Changing a nanobody against a DUF2789 protein

The target is a DUF2789 domain-containing protein from Pseudomonadota.

Target sequence: MDQTVHPFSELFAQLGLPDDEASIRAFIAEHAPLPDDVRLEEAPFWTPAQAQLLREERIEDADWIVVIDQLNVAMHATPDP

Starting nanobody, numbered sequentially along the chain: QVQLQESGGGLVEAGGSLRLSCLGSGLTDDDYLIGWFRQAPGKEREFVASIRLSGGSTNYADSVKGRFTISRDNAKNTVYLQMSSLKPEDTAVYYCAGWSYYNPTVWGQGTQVTVSS

Modelled complex:
Amino acid sequence: MDQTVHPFSELFAQLGLPDDEASIRAFIAEHAPLPDDVRLEEAPFWTPAQAQLLREERIEDADWIVVIDQLNVAMHATPDP
Amino acid sequence: QVQLQESGGGLVEAGGSLRLSCLGSGLTDDDYLIGWFRQAPGKEREFVASIRLSGGSTNYADSVKGRFTISRDNAKNTVYLQMSSLKPEDTAVYYCAGWSYYNPTVWGQGTQVTVSS
């Protein structure tokens, strides 16, 4: 039915980050929420290579568009009070 | 096991309105985001709107801000996408999606929205 959609673990591995569930949750908890005017690829905590990957994959690689957009949304979500 | 079932698609004239529904079952993780992606023929699937199940935080693609509103009815486990001021470029298959920090994305079956001029 559905096409392959990359999980967050594959995206984190591509970024050179720890890709287990606890590490992913900690990363998001540490950096979210991003300001509304800061896109995911613009965040200051990326290396230049990481920022480039996010920018290029989002524009040019259909396999990664969805998961990158999903991370962007998760990074802009307001944590529960 | 999260399951999503969309409804509400159809044919509508430009400038019109349409409301999509996404009925969720098995939503036991408060970390879930529920949202909508759309895919026009020959184009990539693109993000439209999302709502976080806990706290209700919403996010919208720039192309739909001010025209689309996402909301949730907690009592019915249903997420709505109210689409207004529809344009022909909004024509696409709209997919409900659920995702979290680690679990694979769950997709609905897709519902066709066609906006005629």

All structures and binding effects described here come from computation rather than experiment.

Problem. The starting nanobody is the first template, the best design so far. What happens when its CDR2 loop takes S to T at position 50, R to T at position 52 and S to N at position 57?

Solution. Predicted binding is greatly reduced. In the template, R52 forms a salt bridge with target D80, S57 hydrogen-bonds to the backbone of target T78, and S50 grazes target V73. Neutral threonine cannot keep the salt bridge, but the design has no reliable placement on the target, so the cause is uncertain.

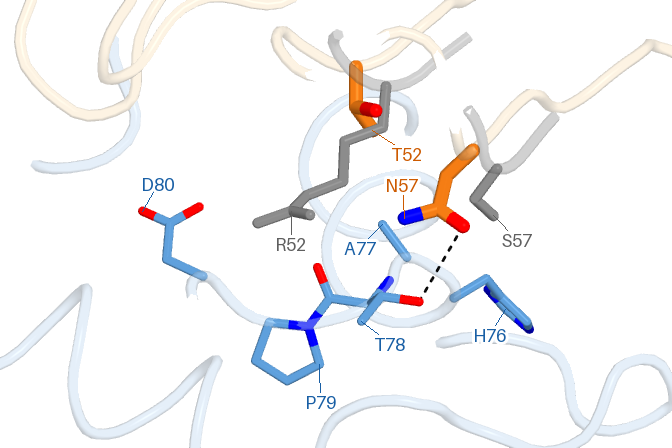
S to N at position 57 and R to T at position 52 near target A77, T78 and D80, with old side chains gray, new ones orange and target residues blue. Only one of the repeated predictions is pictured each time, with dashes for its possible hydrogen bonds; the text follows the consensus of the predictions, so the two can differ.

Problem. What follows from S to R at position 57, with W to Y at position 99 and S to N at position 100 in CDR3?

Solution. The design has sharply reduced predicted binding. Binder W99 lies against target Q70 and V73 and hydrogen-bonds to the Q70 backbone, while S100 only brushes target F8. The new contacts are unresolved, but tyrosine may fail to match the broad indole ring and its well-placed NH.

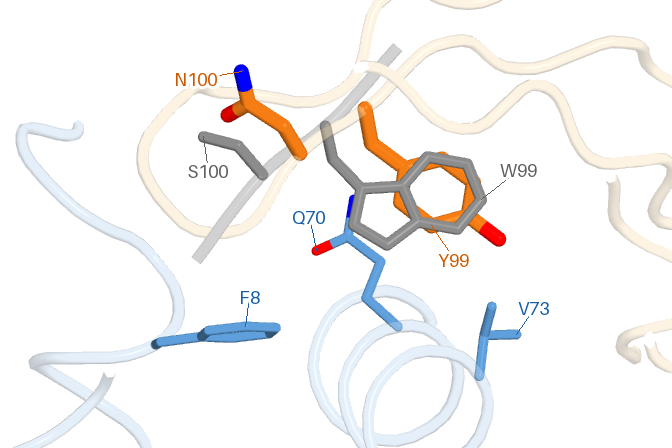
W to Y at position 99 and S to N at position 100, beside target F8, Q70 and V73.

Problem. How does the template respond to L to Y at position 33 in CDR1, plus Y to H at position 101 and T to E at position 105 in CDR3?

Solution. Predicted binding is much reduced. Originally L33 meets target A74, Y101 rests on target R25 and I28, and T105 hydrogen-bonds to target Q70. Extra bulk at 33 or negative charge against an acidic target could hurt, though no dependable complex emerges to show this.

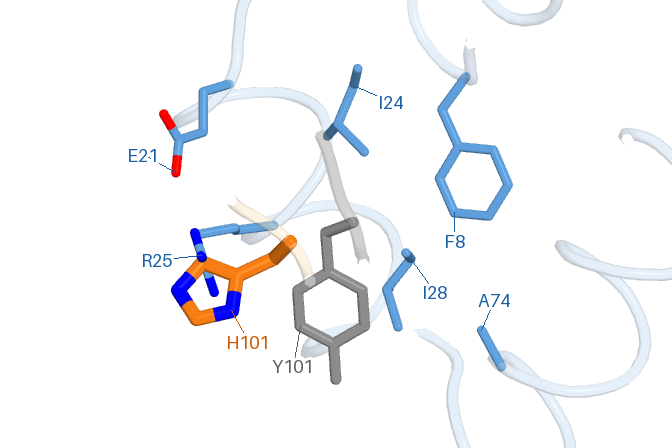
Y to H at position 101, overlaid on the template's pose near target R25 and I28.

Problem. What about S to I at position 57 and N to F at position 59 in CDR2, with Y to N at position 102 in CDR3?

Solution. These reduce predicted binding. Isoleucine lacks the hydroxyl of binder S57, and asparagine probably covers less of target D20, E21 and I24 than Y102 does. Binder N59 has little contact to lose, and where its replacement sits is unclear.

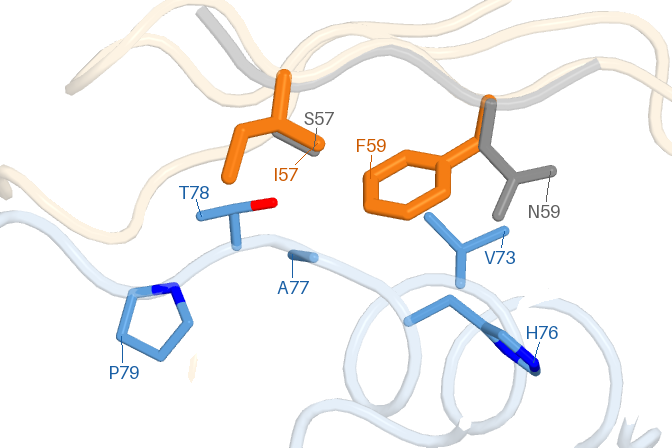
N to F at position 59 and S to I at position 57, on the template's pose near target V73, H76 and A77.

Problem. What does W to T at position 99 do alone?

Solution. It greatly reduces predicted binding. The nanobody no longer finds a convincing position, which singles out W99 as important. Threonine is probably too short to cover target Q70 and V73 or reach the Q70 backbone.

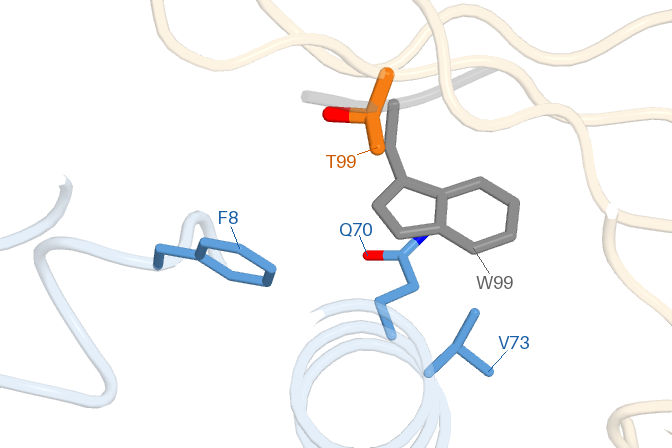
W to T at position 99, on the template's pose beside target F8, Q70 and V73.

Problem. A design combines D to E at position 31 in CDR1, Y to Q at position 101 and Y to K at position 102. How does it fare?

Solution. Predicted binding is reduced. Glutamate keeps the charge that pairs binder D31 with target R25, but both rings lying along that target helix give way to flexible polar chains. Lost packing is plausible, although the new arrangement is uncertain.

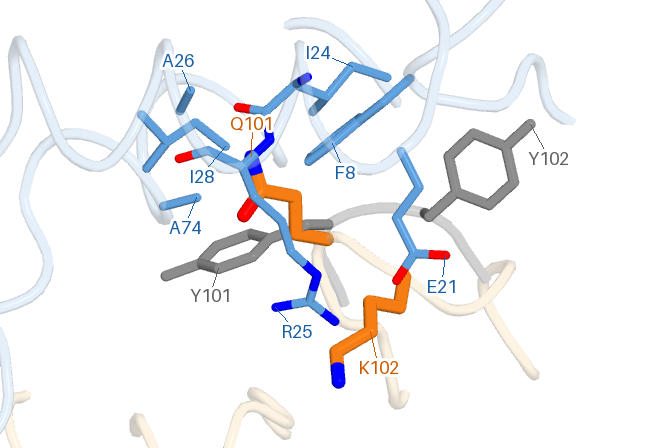
Y to Q at position 101 and Y to K at position 102, on the template's pose near target E21, I24, R25 and I28.

Problem. What is the effect of L to I at position 33, S to T at position 100 and Y to R at position 101?

Solution. The result is reduced predicted binding. Arginine replaces a ring that lies against target R25, so repulsion may contribute. Without a trustworthy structure, the added branching near target A74 and F8 also remains suspect.

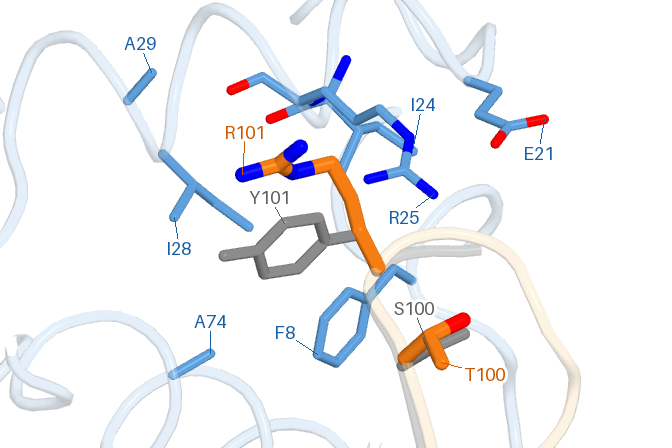
Y to R at position 101 and S to T at position 100, on the template's pose near target F8, R25 and I28.

Problem. How do S to A at position 54 in CDR2, S to R at position 57 and W to A at position 99 act together?

Solution. They reduce predicted binding. The alanines remove the hydroxyl of S54, a hydrogen-bond partner of target D80, and the ring covering target Q70 and V73. The design cannot be placed reliably, but the result fits the earlier cost of replacing W99.

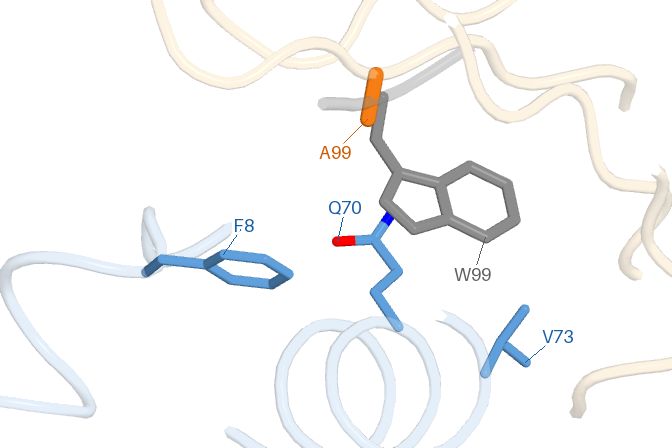
W to A at position 99, on the template's pose beside target F8, Q70 and V73.

Problem. What comes of Y to D at position 101 by itself?

Solution. Predicted binding is reduced. The ring against target R25 and I28 is gone, and no clear pairing of aspartate with R25 emerges. A charged group may sit poorly beside the nonpolar I28.

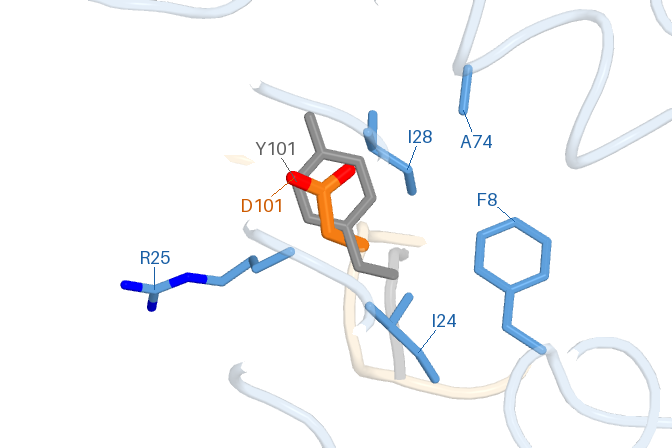
Y to D at position 101, near target I24, R25 and I28.

Problem. And N to L at position 59 by itself?

Solution. Predicted binding is improved, and this design becomes the template. Where N59 only skims target V73 and H76, leucine packs against both. A nonpolar chain of similar size appears to suit this helix face better. Binder L33 and S50 also settle against target V73.

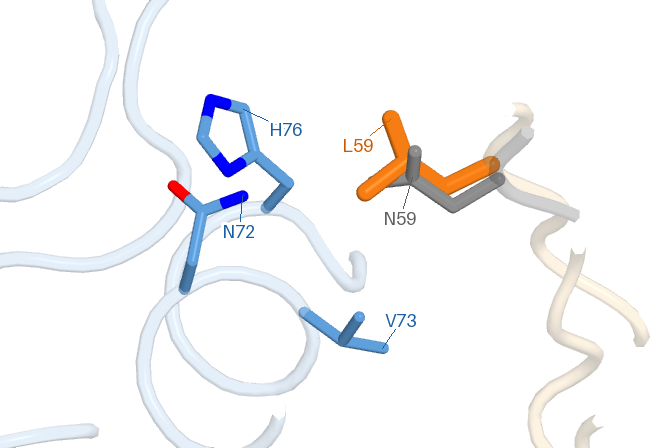
N to L at position 59, beside target N72, V73 and H76.

Problem. With L59 in place, what follows from L to M at position 33, S to A at position 50 and R to H at position 52?

Solution. The changes improve predicted binding, and all three join the template. M33 keeps contact with target V73 and A74, and A50 with V73. In the outgoing template, R52 reaches target A77, P79 and the T78 backbone. H52 instead hydrogen-bonds to the backbone of target V73 and nestles against V73, A74 and A77. Binder Y101 also gains contact with target A74. A closer grip on the helix may explain the gain, though no single change can claim it.

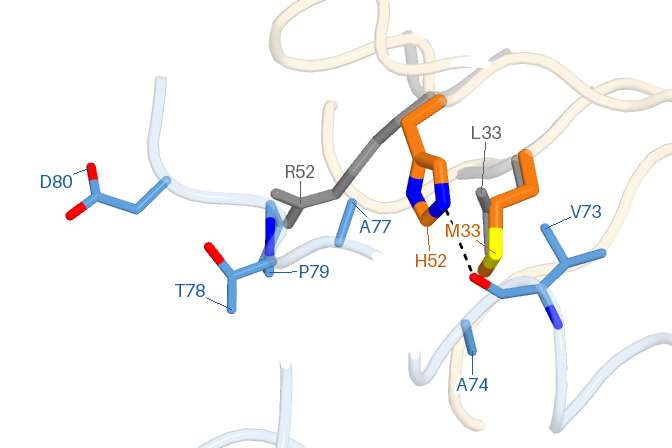
R to H at position 52 and L to M at position 33, near target V73, A74 and A77.

Problem. How does this template take G to D at position 55 in CDR2, L to N at position 59 and Y to R at position 101?

Solution. Predicted binding is strongly reduced, and no settled complex appears. Binder G55 has no steady contact to lose, but N59 undoes a helpful change, and arginine again replaces the ring beside the positive target R25. Both probably contribute.

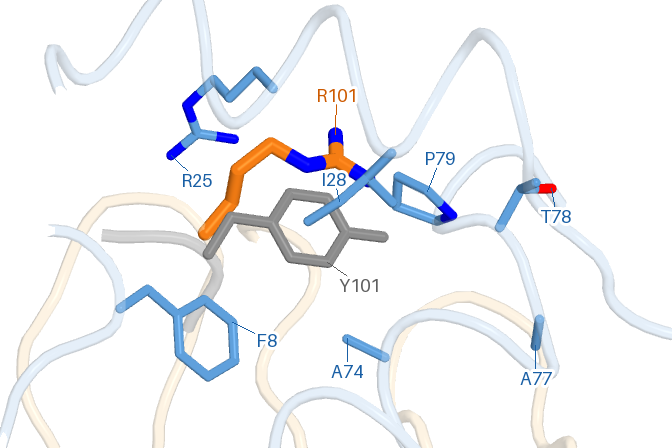
Y to R at position 101, on the template's pose near target R25, I28, A74 and P79.

Problem. What results from A to S at position 50, L to N at position 59 and W to R at position 99?

Solution. There is a large reduction in predicted binding. All three template residues touch target V73, and each replacement is more polar. The new geometry is uncertain, but the nonpolar cover around that valine is probably lost.

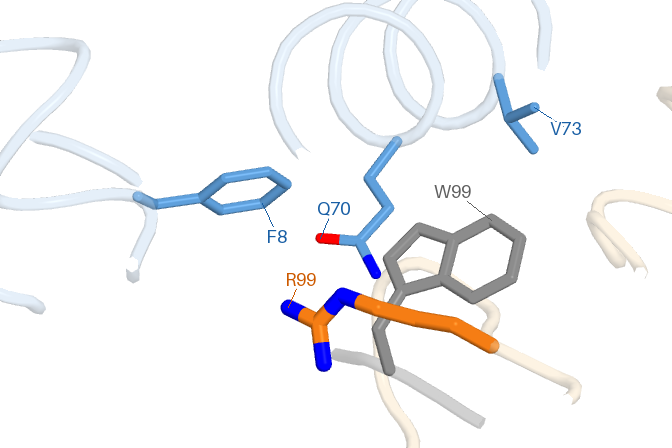
W to R at position 99, beside target F8, Q70 and V73.

Problem. What about H to R at position 52, L to N at position 59 and S to T at position 100?

Solution. Predicted binding is reduced. R52 keeps target A77 but loses histidine's contacts with V73 and A74, including the backbone hydrogen bond. N59 keeps target V73 but loses H76, and T100 hardly meets target F8, just like serine. Binder Y101 trades target P79 for F8. The looser hold of CDR2 on the helix is the likeliest cause.

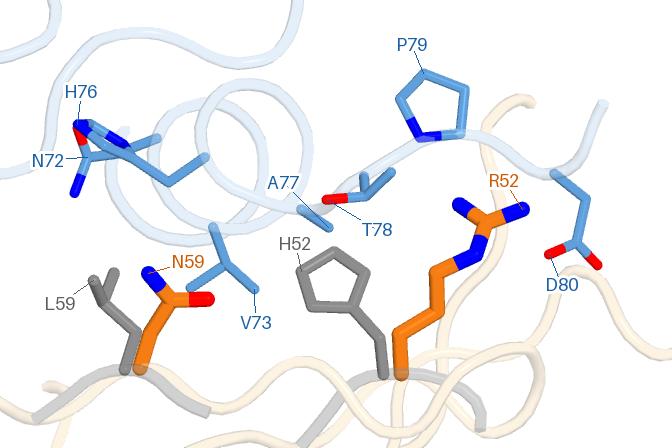
H to R at position 52 and L to N at position 59, near target V73, H76 and A77.

Problem. A design carries S to L at position 54, W to F at position 99 and T to R at position 105. How does it compare?

Solution. Its predicted binding is greatly reduced. Phenylalanine is aromatic but has no NH to offer the backbone of target Q70, and the much longer arginine may forfeit the hydrogen bond from binder T105 to that same residue. Both are inferences, since the design has no reliable placement.

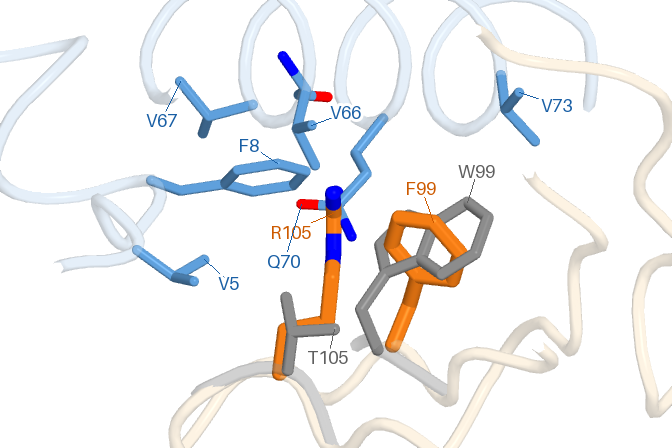
W to F at position 99 and T to R at position 105, on the template's pose near target V66, Q70 and V73.

Problem. What happens with S to R at position 57, S to G at position 100 and Y to N at position 101?

Solution. Predicted binding is improved, and all three changes are carried forward. By now S57 merely brushes target A77, whereas R57 packs against it, hydrogen-bonds to the target H76 backbone and forms a salt bridge with target D36. G100 remains marginal at target F8. N101 keeps target I28 but gives up R25, A74 and P79.

Elsewhere, binder D31 gains contact with target P79 and a backbone hydrogen bond to D80, binder D30 approaches the like charge of target D80, and Y102 leaves target D20. The gains seem to outweigh the losses. The earlier designs with R57 also lack W99, which may have masked any benefit.

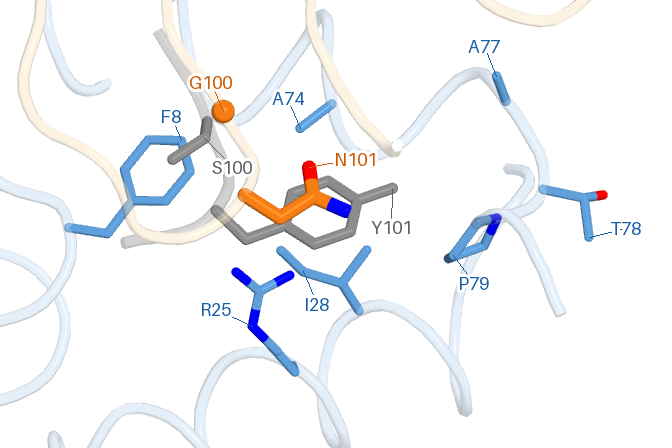
Y to N at position 101 and S to G at position 100, near target F8, R25, I28 and P79.

Problem. What do L to Y at position 59, W to Q at position 99 and T to Q at position 105 do to this template?

Solution. They sharply reduce predicted binding, leaving the complex poorly defined. Losing the tryptophan over target Q70 and V73 could be enough, so little can be concluded about tyrosine beside target H76 or glutamine at 105.

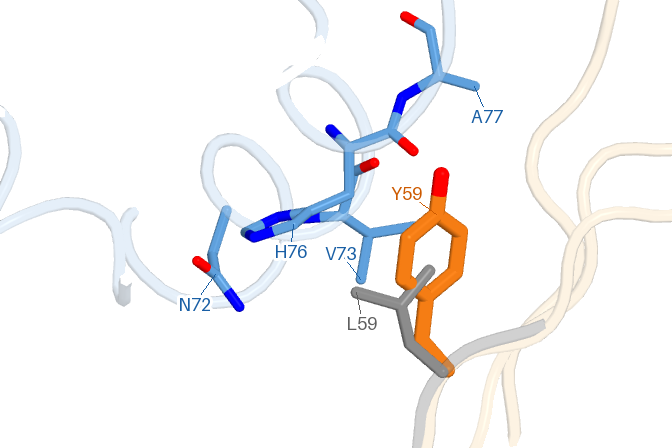
L to Y at position 59, on the template's pose beside target N72, V73 and H76.

Problem. How does D to S at position 31 fare alone?

Solution. Predicted binding is reduced. Although binder D31 sits near the like charge of target D80, it packs against P79 and D80 and makes backbone-mediated hydrogen bonds with D80. Serine loses these and only grazes target R25. Those contacts appear to be worth more than relief from repulsion.

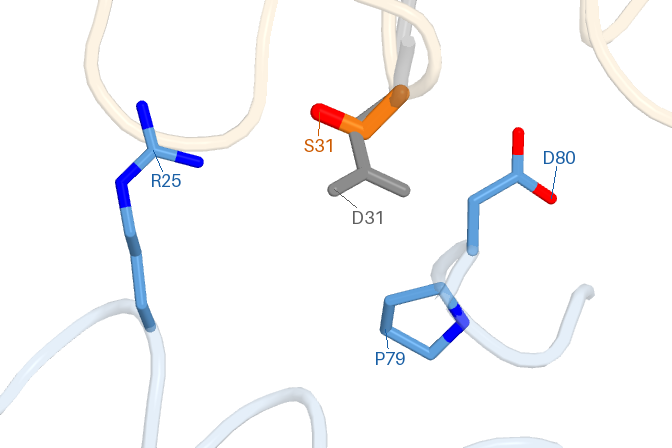
D to S at position 31, near target R25, P79 and D80.

Problem. What follows from H to I at position 52, R to L at position 57 and N to M at position 101?

Solution. The design shows greatly reduced predicted binding. I52 retains only target A77, and L57 loses the salt bridge to target D36 and the bond to the H76 backbone. Binder D31 also loses target P79 and its hydrogen bonds with D80. M101 adds contact with target R25 and A74, but this apparently cannot make up for the missing polar interactions.

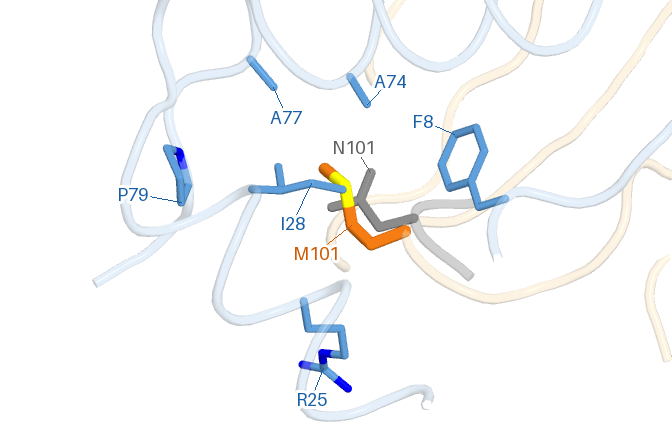
N to M at position 101, near target R25, I28 and A74.

The best design overall carries M33, A50, H52, R57, L59, G100 and N101. Its predicted binding is greatly improved over the start, and its interface is modelled with confidence.

Final sequence: QVQLQESGGGLVEAGGSLRLSCLGSGLTDDDYMIGWFRQAPGKEREFVAAIHLSGGRTLYADSVKGRFTISRDNAKNTVYLQMSSLKPEDTAVYYCAGWGNYNPTVWGQGTQVTVSS

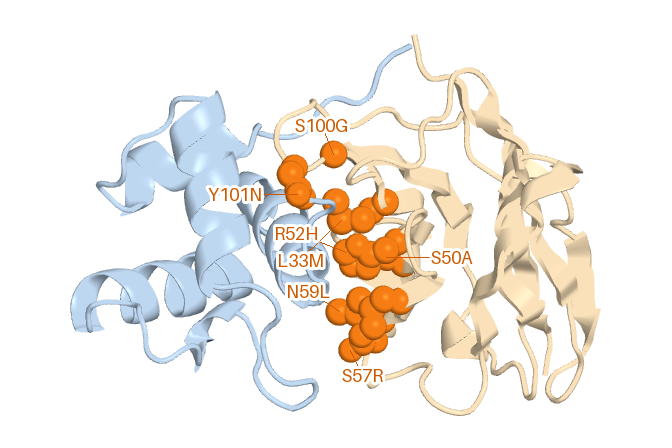
The whole final complex, with the target pale blue, the binder pale orange and side chains that differ from the start as orange spheres.

The predictions favor a binder that closely covers the target helix around Q70 and V73. Tryptophan at binder position 99 supplies broad packing and a hydrogen bond to the backbone, and leucine at 59 adds nonpolar contact. These, and aspartate at 31 against target P79 and D80, are each supported by a single change. Support for nonpolar M33 and A50, hydrogen-bonding H52 and a positive R57 reaching target D36 comes only from combined changes.

Binder Y102 and T105 keep their contacts with target E21 and I24 and with target Q70, respectively, but are never changed alone. Framework residues F37, E44, R45, F47 and W107 line the region around target V66 and go untested. Position 101 can do without a ring, at least as asparagine alongside R57 and G100.

The predictions argue against replacing W99, putting a charge at 101, returning to asparagine at 59, swapping D31 for serine, or trading the polar contacts at 52 and 57 together for purely nonpolar side chains.